The target is a toxin of the type II toxin-antitoxin RelE/ParE family, from Roseburia inulinivorans.

Target sequence: MFKIIFYEDKNGKCELQRYLIELKRKADNGNKNARINLNKIVAYIDMLEEMGTRIGEPITKHLYGEIWELRPQGNRILYAYYENDTFILLHHFKKKTRKTPKRELEKAVNNLQDYRERMEK

Starting binder, a nanobody: QVKLEESGGGLVQAGRSLRLSCAASEHLSSFKFMGWFRQAPGKERESVAVIVSEDDEGSYADSVKGRFTISRDNAKKTLYLQMNSLKPEDTAVYYCAALLKRGSRYLSWGQGTQVTVSS

This is the structural model for those sequences.
Amino acid sequence: MFKIIFYEDKNGKCELQRYLIELKRKADNGNKNARINLNKIVAYIDMLEEMGTRIGEPITKHLYGEIWELRPQGNRILYAYYENDTFILLHHFKKKTRKTPKRELEKAVNNLQDYRERMEK
Amino acid sequence: QVKLEESGGGLVQAGRSLRLSCAASEHLSSFKFMGWFRQAPGKERESVAVIVSEDDEGSYADSVKGRFTISRDNAKKTLYLQMNSLKPEDTAVYYCAALLKRGSRYLSWGQGTQVTVSS
């Protein structure tokens, strides 16, 4: 069993949480695609918490360096392992291409560096 | 307590098909997640195909995409894995797994069914 942490920037903002709240609102208003999307994201995060990276494809995949990717259809969540059996969910984006754009990977790397800087002080 | 029982495994020639079944003790709407996993001798268990509640489409590992299809029959409380164009590399014990919407946060696992693909 692993711990899951949602990355927050220095202002306490969490883009993934904001996105999930938006999906919940749409789903409550009858949007079937938002409901399915929300259910996939939650289930995939739960599977990461249960099994870590061992669960493999189609749920998760290693991308580059320390960065891994959860793959709920239509969405990507970039995450990394941090010490003490903890995963940090770093960055979310909607999937538009098969390969993860370099800019999205760079955001995840930058967010991981920001997290380490603030938590290691 | 969720019970899952796999069936349909066996010995089959490469290029042929098998359909695996997983009978659940609960209505399938009770699960946020169901899936098929496999473990070959000397290897770690790996995911093969998964399906999320209310979604009609499954998701697949690259190694089986286009050959395997996950589906469910709610009336029979049964999850299926249709395995076409089988390869010797598909030889493994196949496990059904499910995660409840409520209650336990742990995956429930079946006992597994052996699939052996001969060349």

The site covers a helical stretch of the target from Lys32 to Ile55, the adjoining loop through Ile59, and Gln73. Numbering runs sequentially along each chain, not by an antibody scheme. All structures and binding outcomes here are computed, not measured. Each mutant is built on and compared with the incumbent, the best design so far.

## Mutant 1

In the binder's CDR3, Leu107 rests against target Met47, Glu50 and Met51, and its backbone hydrogen-bonds to Glu50. Does isoleucine in place of Leu107 improve binding?

Prediction: No, binding stays about the same, and the incumbent remains. Isoleucine keeps its packing with Glu50 and Met51 but loses Met47 and the hydrogen bond. A similar hydrophobic side chain apparently suffices.

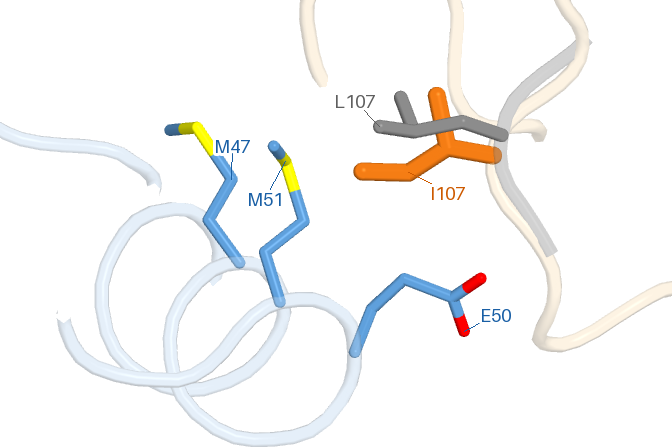
Isoleucine in place of Leu107 near target Met47, Glu50 and Met51, with the old side chain gray, the new one orange and target residues blue. Throughout, dashed lines are the polar contacts of just the one model drawn; the text goes by what most predictions agree on, which may be fewer bonds.

## Mutant 2

Binder Phe33, in CDR1, touches target Met47 and Ile59, while binder Arg105, in CDR3, forms a salt bridge with target Glu49. With arginine in place of Phe33 and glycine in place of Arg105, should we expect harm or help?

Prediction: Binding is far worse, and no reliable complex emerges. A charge facing hydrophobic residues or the missing salt bridge could be responsible.

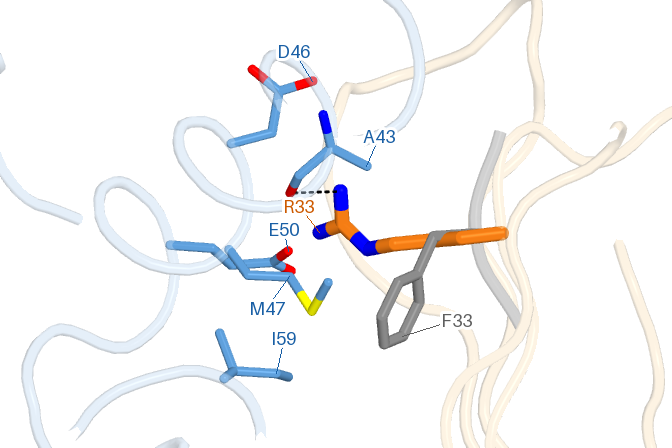
Arginine in place of Phe33, with target Asp46, Met47 and Ile59.

## Mutant 3

In the binder's CDR2, Val50 contacts target Ile59, and Val52 sits against target Asn39, Lys40 and Ala43. Do tryptophan in place of Val50 and isoleucine in place of Val52 make a better binder?

Prediction: No, a worse one. Tryptophan reaches target Pro58 and Ile59 and hydrogen-bonds to Tyr44, but isoleucine loses Asn39, and binder Phe33 and Ser59 lose packing. The combined bulk may displace neighbors.

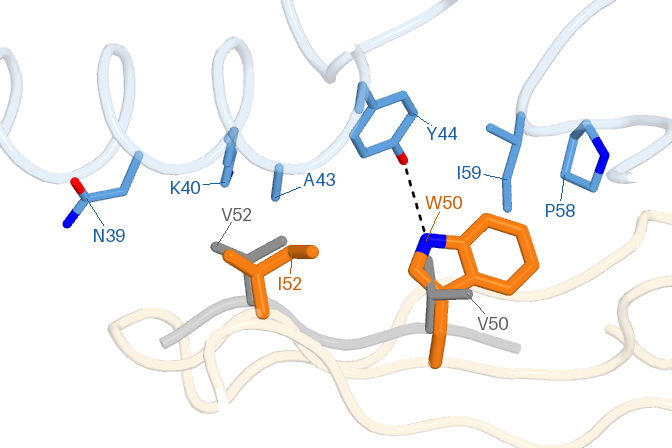
Tryptophan in place of Val50 and isoleucine in place of Val52, with target Asn39, Lys40, Tyr44 and Ile59.

## Mutant 4

Binder Val52 meets target Asn39, Lys40 and Ala43, and binder Tyr106, in CDR3, lies against target Met1 and Glu50. Is affinity gained or lost with leucine in place of Val52 and arginine in place of Tyr106?

Prediction: Affinity is lost. Leucine retains only Lys40, and arginine only Glu50. Leucine may fit the helix poorly, though the two effects cannot be separated.

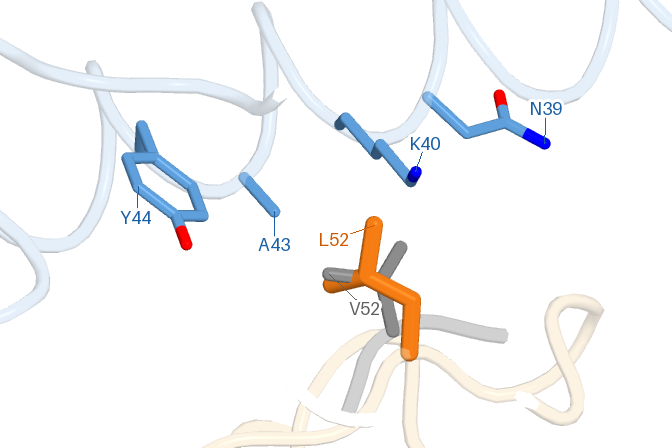
Leucine in place of Val52, with target Asn39, Lys40 and Ala43.

## Mutant 5

Binder Val52 still touches target Asn39, Lys40 and Ala43. What would you anticipate from isoleucine in place of Val52 alone?

Prediction: A decline in binding. Isoleucine holds Asn39 and Lys40 but loses Ala43. Every mutant enlarging this residue has fared worse, which suggests a space sized for valine.

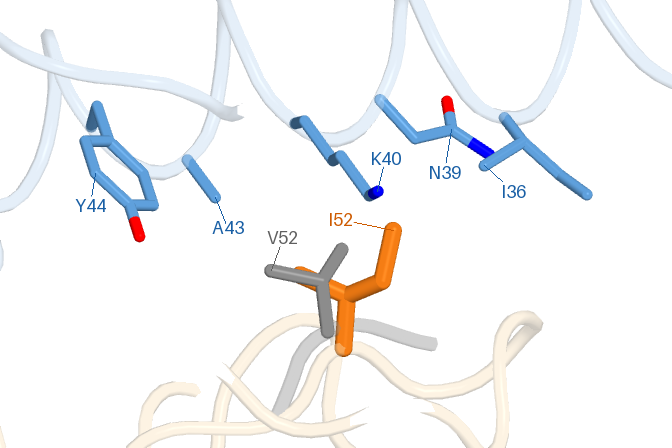
Isoleucine in place of Val52, with target Asn39, Lys40 and Ala43.

## Mutant 6

In the binder's CDR2, Glu54 forms a salt bridge with target Arg35 and a hydrogen bond with Asn39. Binder Asp55 leans on target Ile36 and Lys40, pairing with the lysine's charge. Do isoleucine in place of Glu54 and tryptophan in place of Asp55 improve binding?

Prediction: No, binding is far worse, with no dependable pose. Two hydrophobic residues probably suit this positively charged patch poorly.

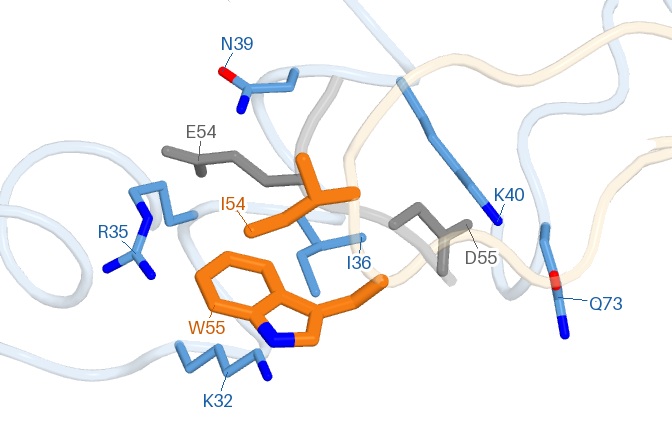
Isoleucine in place of Glu54 and tryptophan in place of Asp55, laid onto the incumbent's pose near target Arg35, Asn39 and Lys40.

## Mutant 7

In the binder's CDR1, Lys32 forms a salt bridge with target Asp46, and Phe33 touches target Met47 and Ile59. Would phenylalanine in place of Lys32 and threonine in place of Phe33 put binding at risk or benefit it?

Prediction: Binding worsens, and the pose is uncertain. Removing the charge pair could account for this, as could shrinking the hydrophobic side chain.

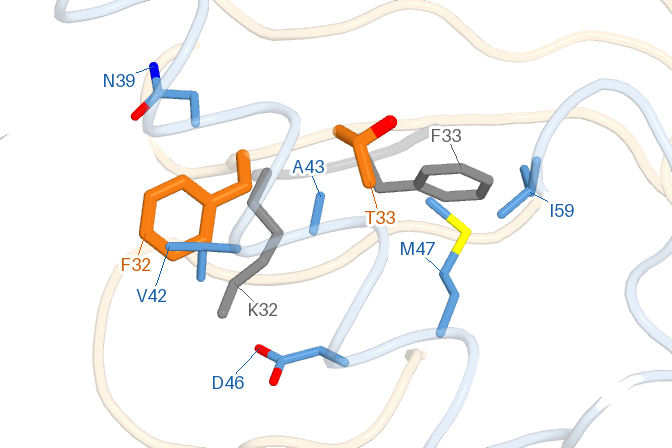
Phenylalanine in place of Lys32 and threonine in place of Phe33, with target Asp46, Met47 and Ile59.

## Mutant 8

In the binder's CDR3, Gly103 has no consistent target contact, while Tyr106 touches target Met1 and Glu50. Do arginine in place of Gly103 and serine in place of Tyr106 make a better binder?

Prediction: Yes, and this becomes the incumbent. Arginine just grazes target Asp46, and serine makes no lasting contact. A positive charge near this acidic surface may help, but the contacts explain little and neither replacement is tested alone.

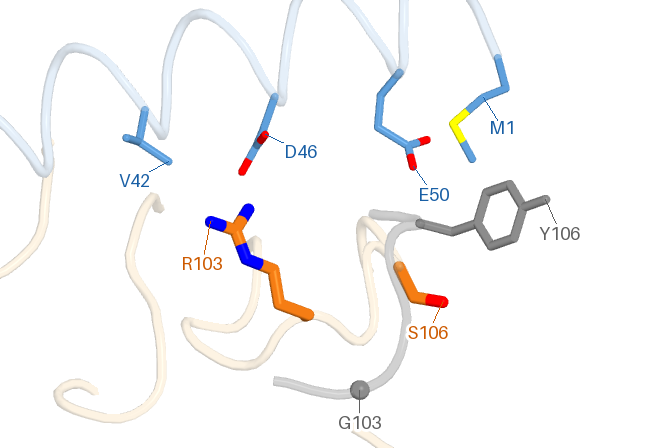
Arginine in place of Gly103 and serine in place of Tyr106, with target Met1, Asp46 and Glu50.

## Mutant 9

Binder Phe33 packs against target Met47 and Ile59. Does tyrosine in place of Phe33 gain or lose affinity?

Prediction: It loses affinity. Tyrosine touches target Ala43 and Met47 but leaves Ile59. Binder Phe37 gains a contact, while binder Val50, Asp55 and Leu107 each lose one. The added hydroxyl may be awkward in this hydrophobic spot.

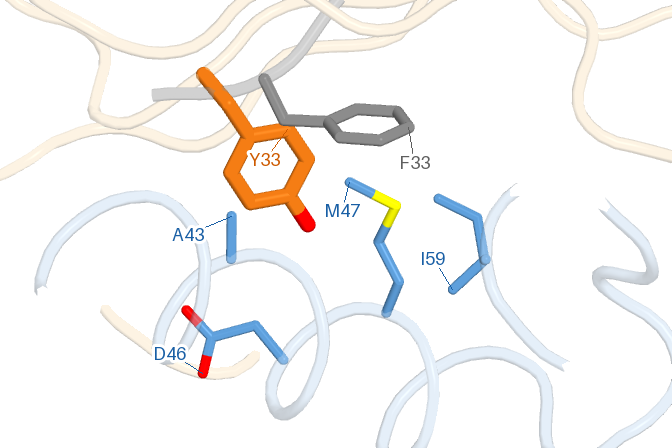
Tyrosine in place of Phe33, with target Ala43, Met47 and Ile59.

## Mutant 10

In the incumbent, binder Glu54 forms a salt bridge with target Arg35. What would you anticipate from glutamine in place of Glu54?

Prediction: Weaker binding. Glutamine hydrogen-bonds to target Asn39, but the salt bridge is gone. The two side chains are similar in size, so the negative charge is probably what matters.

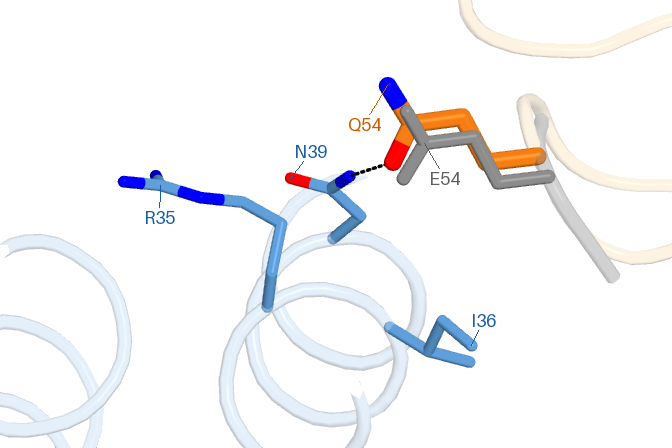
Glutamine in place of Glu54, with target Arg35 and Asn39.

## Mutant 11

Binder Phe33 contacts target Met47 and Ile59, and binder Leu99, in CDR3, rests on target Asp46. Do tyrosine in place of Phe33 and threonine in place of Leu99 improve binding?

Prediction: No, it binds worse. Tyrosine again trades Ile59 for Ala43, and threonine has no stable contact. Tyrosine alone was already unfavorable, so threonine's own effect is unclear.

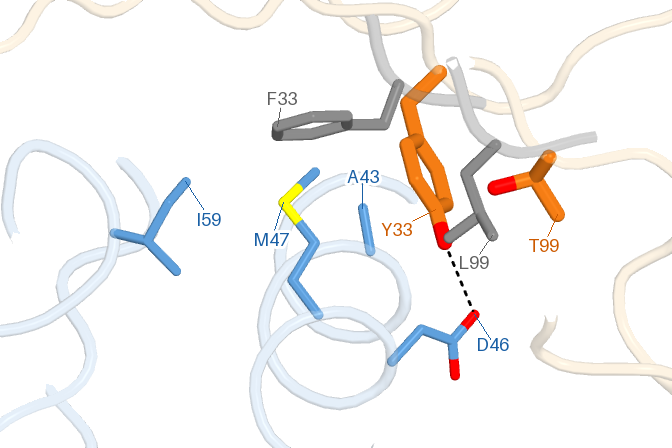
Tyrosine in place of Phe33 and threonine in place of Leu99, with target Ala43, Asp46, Met47 and Ile59.

## Mutant 12

Again binder Phe33 touches target Met47 and Ile59, and binder Leu99 touches target Asp46. Should we expect harm or help from lysine in place of Phe33 and aspartate in place of Leu99?

Prediction: Binding falls sharply, and the binder cannot be placed reliably. Lysine would face hydrophobic residues and aspartate a like charge, and either could be costly.

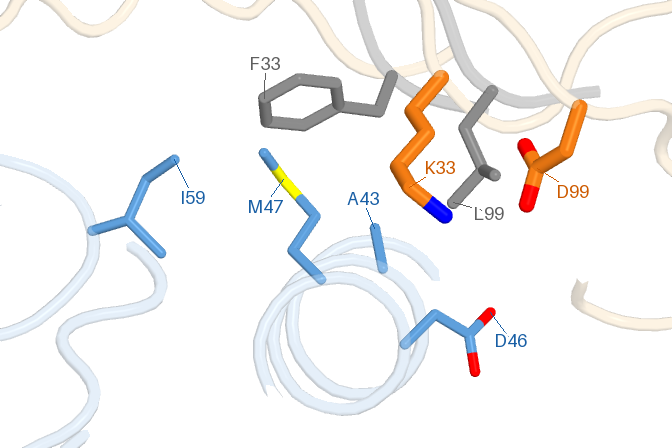
Lysine in place of Phe33 and aspartate in place of Leu99, with target Asp46, Met47 and Ile59.

## Mutant 13

Binder Ser59, in CDR2, sits against target Pro58. Does leucine in place of Ser59 make a better binder?

Prediction: No, a far worse one. Leucine touches target Tyr44 as well as Pro58, but binder Phe33 loses target Ile59, and binder Val50 loses both Pro58 and Ile59. The larger side chain may wedge the target's loop away.

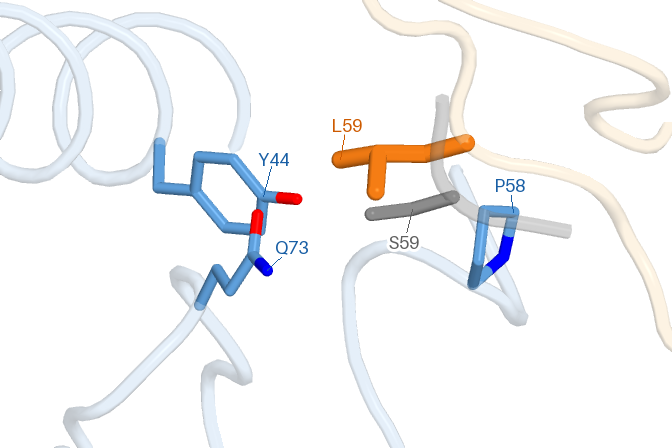
Leucine in place of Ser59, with target Tyr44 and Pro58.

## Mutant 14

Binder Phe33 remains against target Met47 and Ile59. Does leucine in place of Phe33 gain or lose affinity?

Prediction: It gains affinity and becomes the incumbent. Leucine gives up Ile59 and nestles against target Ala43, Tyr44 and Met47. Binder Phe37 picks up target Met51 and binder Leu99 picks up Met47, although binder Val50 loses Pro58. A compact, fully nonpolar side chain seems to fit this helix better than a ring.

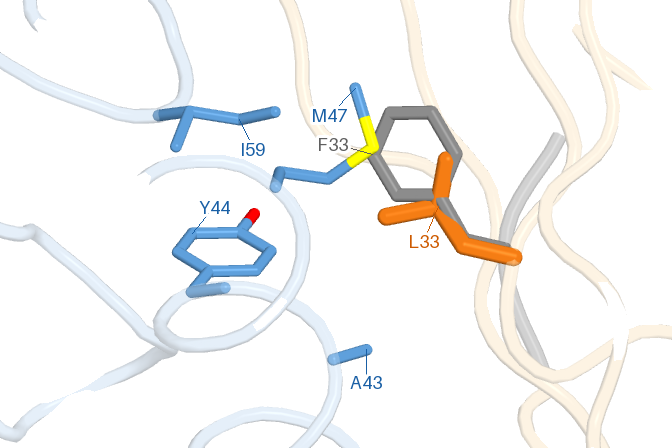
Leucine in place of Phe33, with target Ala43, Tyr44, Met47 and Ile59.

## Mutant 15

Binder Asp55 touches target Ile36 and Lys40 and forms a salt bridge with the latter. What would you anticipate from serine in place of Asp55?

Prediction: Essentially no change in binding, so the incumbent stays. Serine only brushes those residues, while binder Glu57 gains a hydrogen bond to target Gln73. The salt bridge appears dispensable, or the new bond offsets its loss.

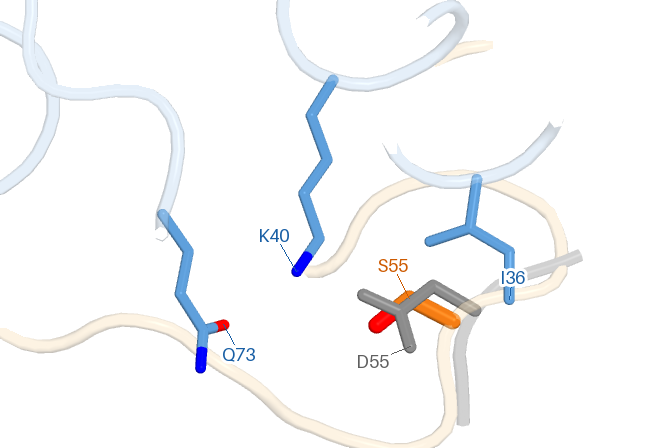
Serine in place of Asp55, with target Ile36, Lys40 and Gln73.

## Mutant 16

Binder Ser53, in CDR2, makes only glancing contact with target Asn39. Does isoleucine in place of Ser53 improve binding?

Prediction: No, binding stays about the same, and serine is kept. Isoleucine's contact with Asn39 is just as faint, so its bulk probably finds little to pack against.

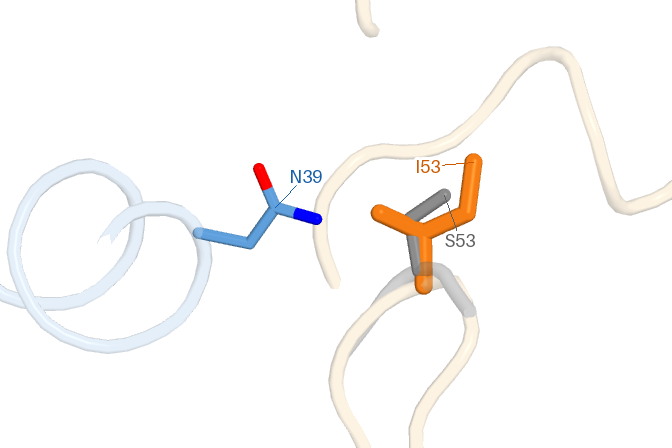
Isoleucine in place of Ser53, with target Asn39.

## Mutant 17

Binder Leu107 lies against target Met47, Glu50 and Met51. Would lysine in place of Leu107 put binding at risk or benefit it?

Prediction: Binding is far worse. Lysine forms a salt bridge with Glu50 and keeps Met51, but loses Met47. Isoleucine also lost Met47 with little effect, so the likelier problem is a charge beside the methionines.

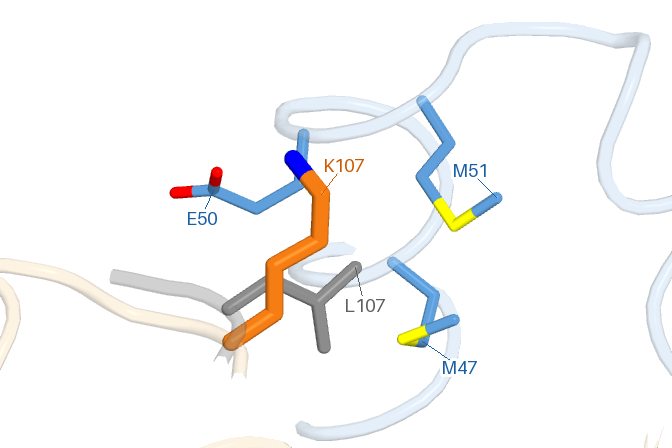
Lysine in place of Leu107, with target Met47, Glu50 and Met51.

## Mutant 18

Binder Ser30, in CDR1, has no persistent contact with the target. Does asparagine in place of Ser30 make a better binder?

Prediction: No, it is about the same, and the incumbent stands. Asparagine does not engage the target either, which probably explains the indifference.

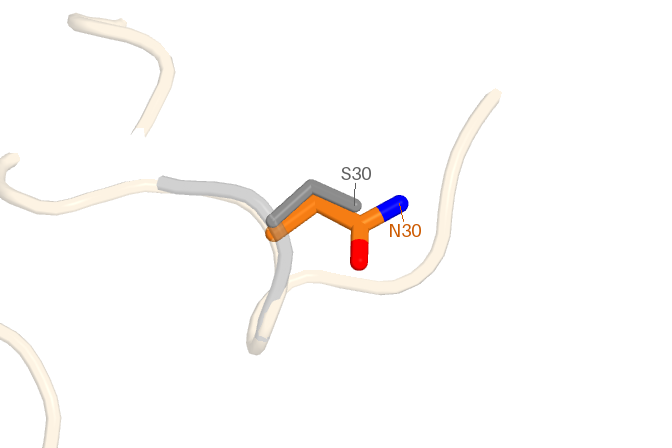
Asparagine in place of Ser30, with no target residue close enough to draw.

## Mutant 19

Binder Asp55 contacts target Ile36 and forms a salt bridge with Lys40, while binder Leu100, in CDR3, has no regular target contact. Is affinity gained or lost with serine in place of Asp55 and proline in place of Leu100?

Prediction: Affinity is gained, and this becomes the incumbent. Serine skims Ile36 and Lys40, and proline stays off the target. Binder Lys32 now touches target Ala43, and binder Glu57 again bonds to target Gln73. Serine alone changed little, which points to proline or the combination. Proline may stiffen CDR3, though the contacts cannot show this.

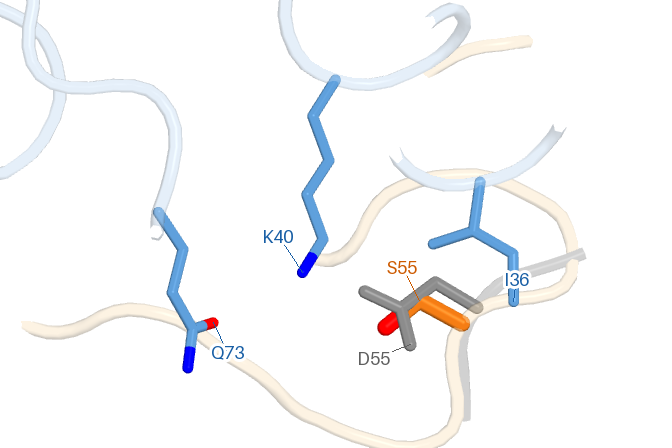
Serine in place of Asp55, with target Ile36, Lys40 and Gln73.

## What the target wants

Mutant 19 is the best design overall, predicted to bind far better than the start, with a confidently modelled interface. It carries Leu33, Ser55, Pro100, Arg103 and Ser106.

Final binder sequence: QVKLEESGGGLVQAGRSLRLSCAASEHLSSFKLMGWFRQAPGKERESVAVIVSESDEGSYADSVKGRFTISRDNAKKTLYLQMNSLKPEDTAVYYCAALPKRRSRSLSWGQGTQVTVSS

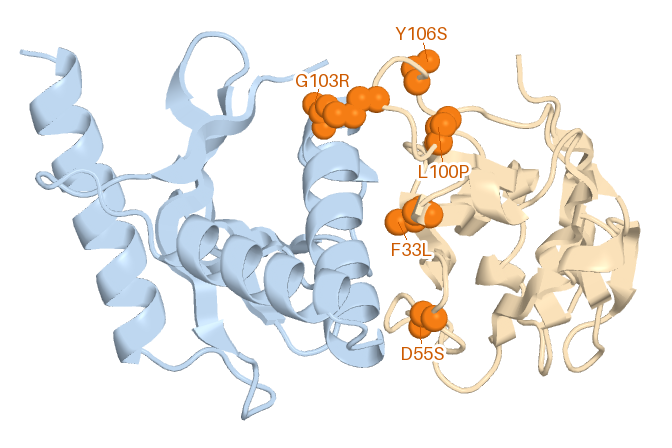
The final complex, with the target pale blue, the binder pale orange and side chains that differ from the start as orange spheres.

The predictions favor hydrophobic cover for the target's Ala43, Tyr44, Met47 and Met51. On the binder, leucine is the best residue tried at 33, and leucine or isoleucine suits 107. Binder Leu99 and the framework's Phe37 and Trp109 complete this patch, while framework Ser47 hydrogen-bonds to the backbone of target Ile55 and Glu57.

Around the patch, they favor complementary charges: binder Glu54 against target Arg35, and binder Lys32 and Arg103 against target Asp46, with Arg103 also reaching Glu49. Only Glu54's charge is tested in isolation. Binder positions 30, 53 and 55 tolerate the single replacements tried.

The predictions also favor keeping the binder's Val52 and Ser59 small. They argue against tyrosine at 33, lysine at 107 and, on the evidence of paired replacements only, a positive charge at 33. An extra contact or salt bridge is not expected to help when it disturbs the surrounding hydrophobic fit.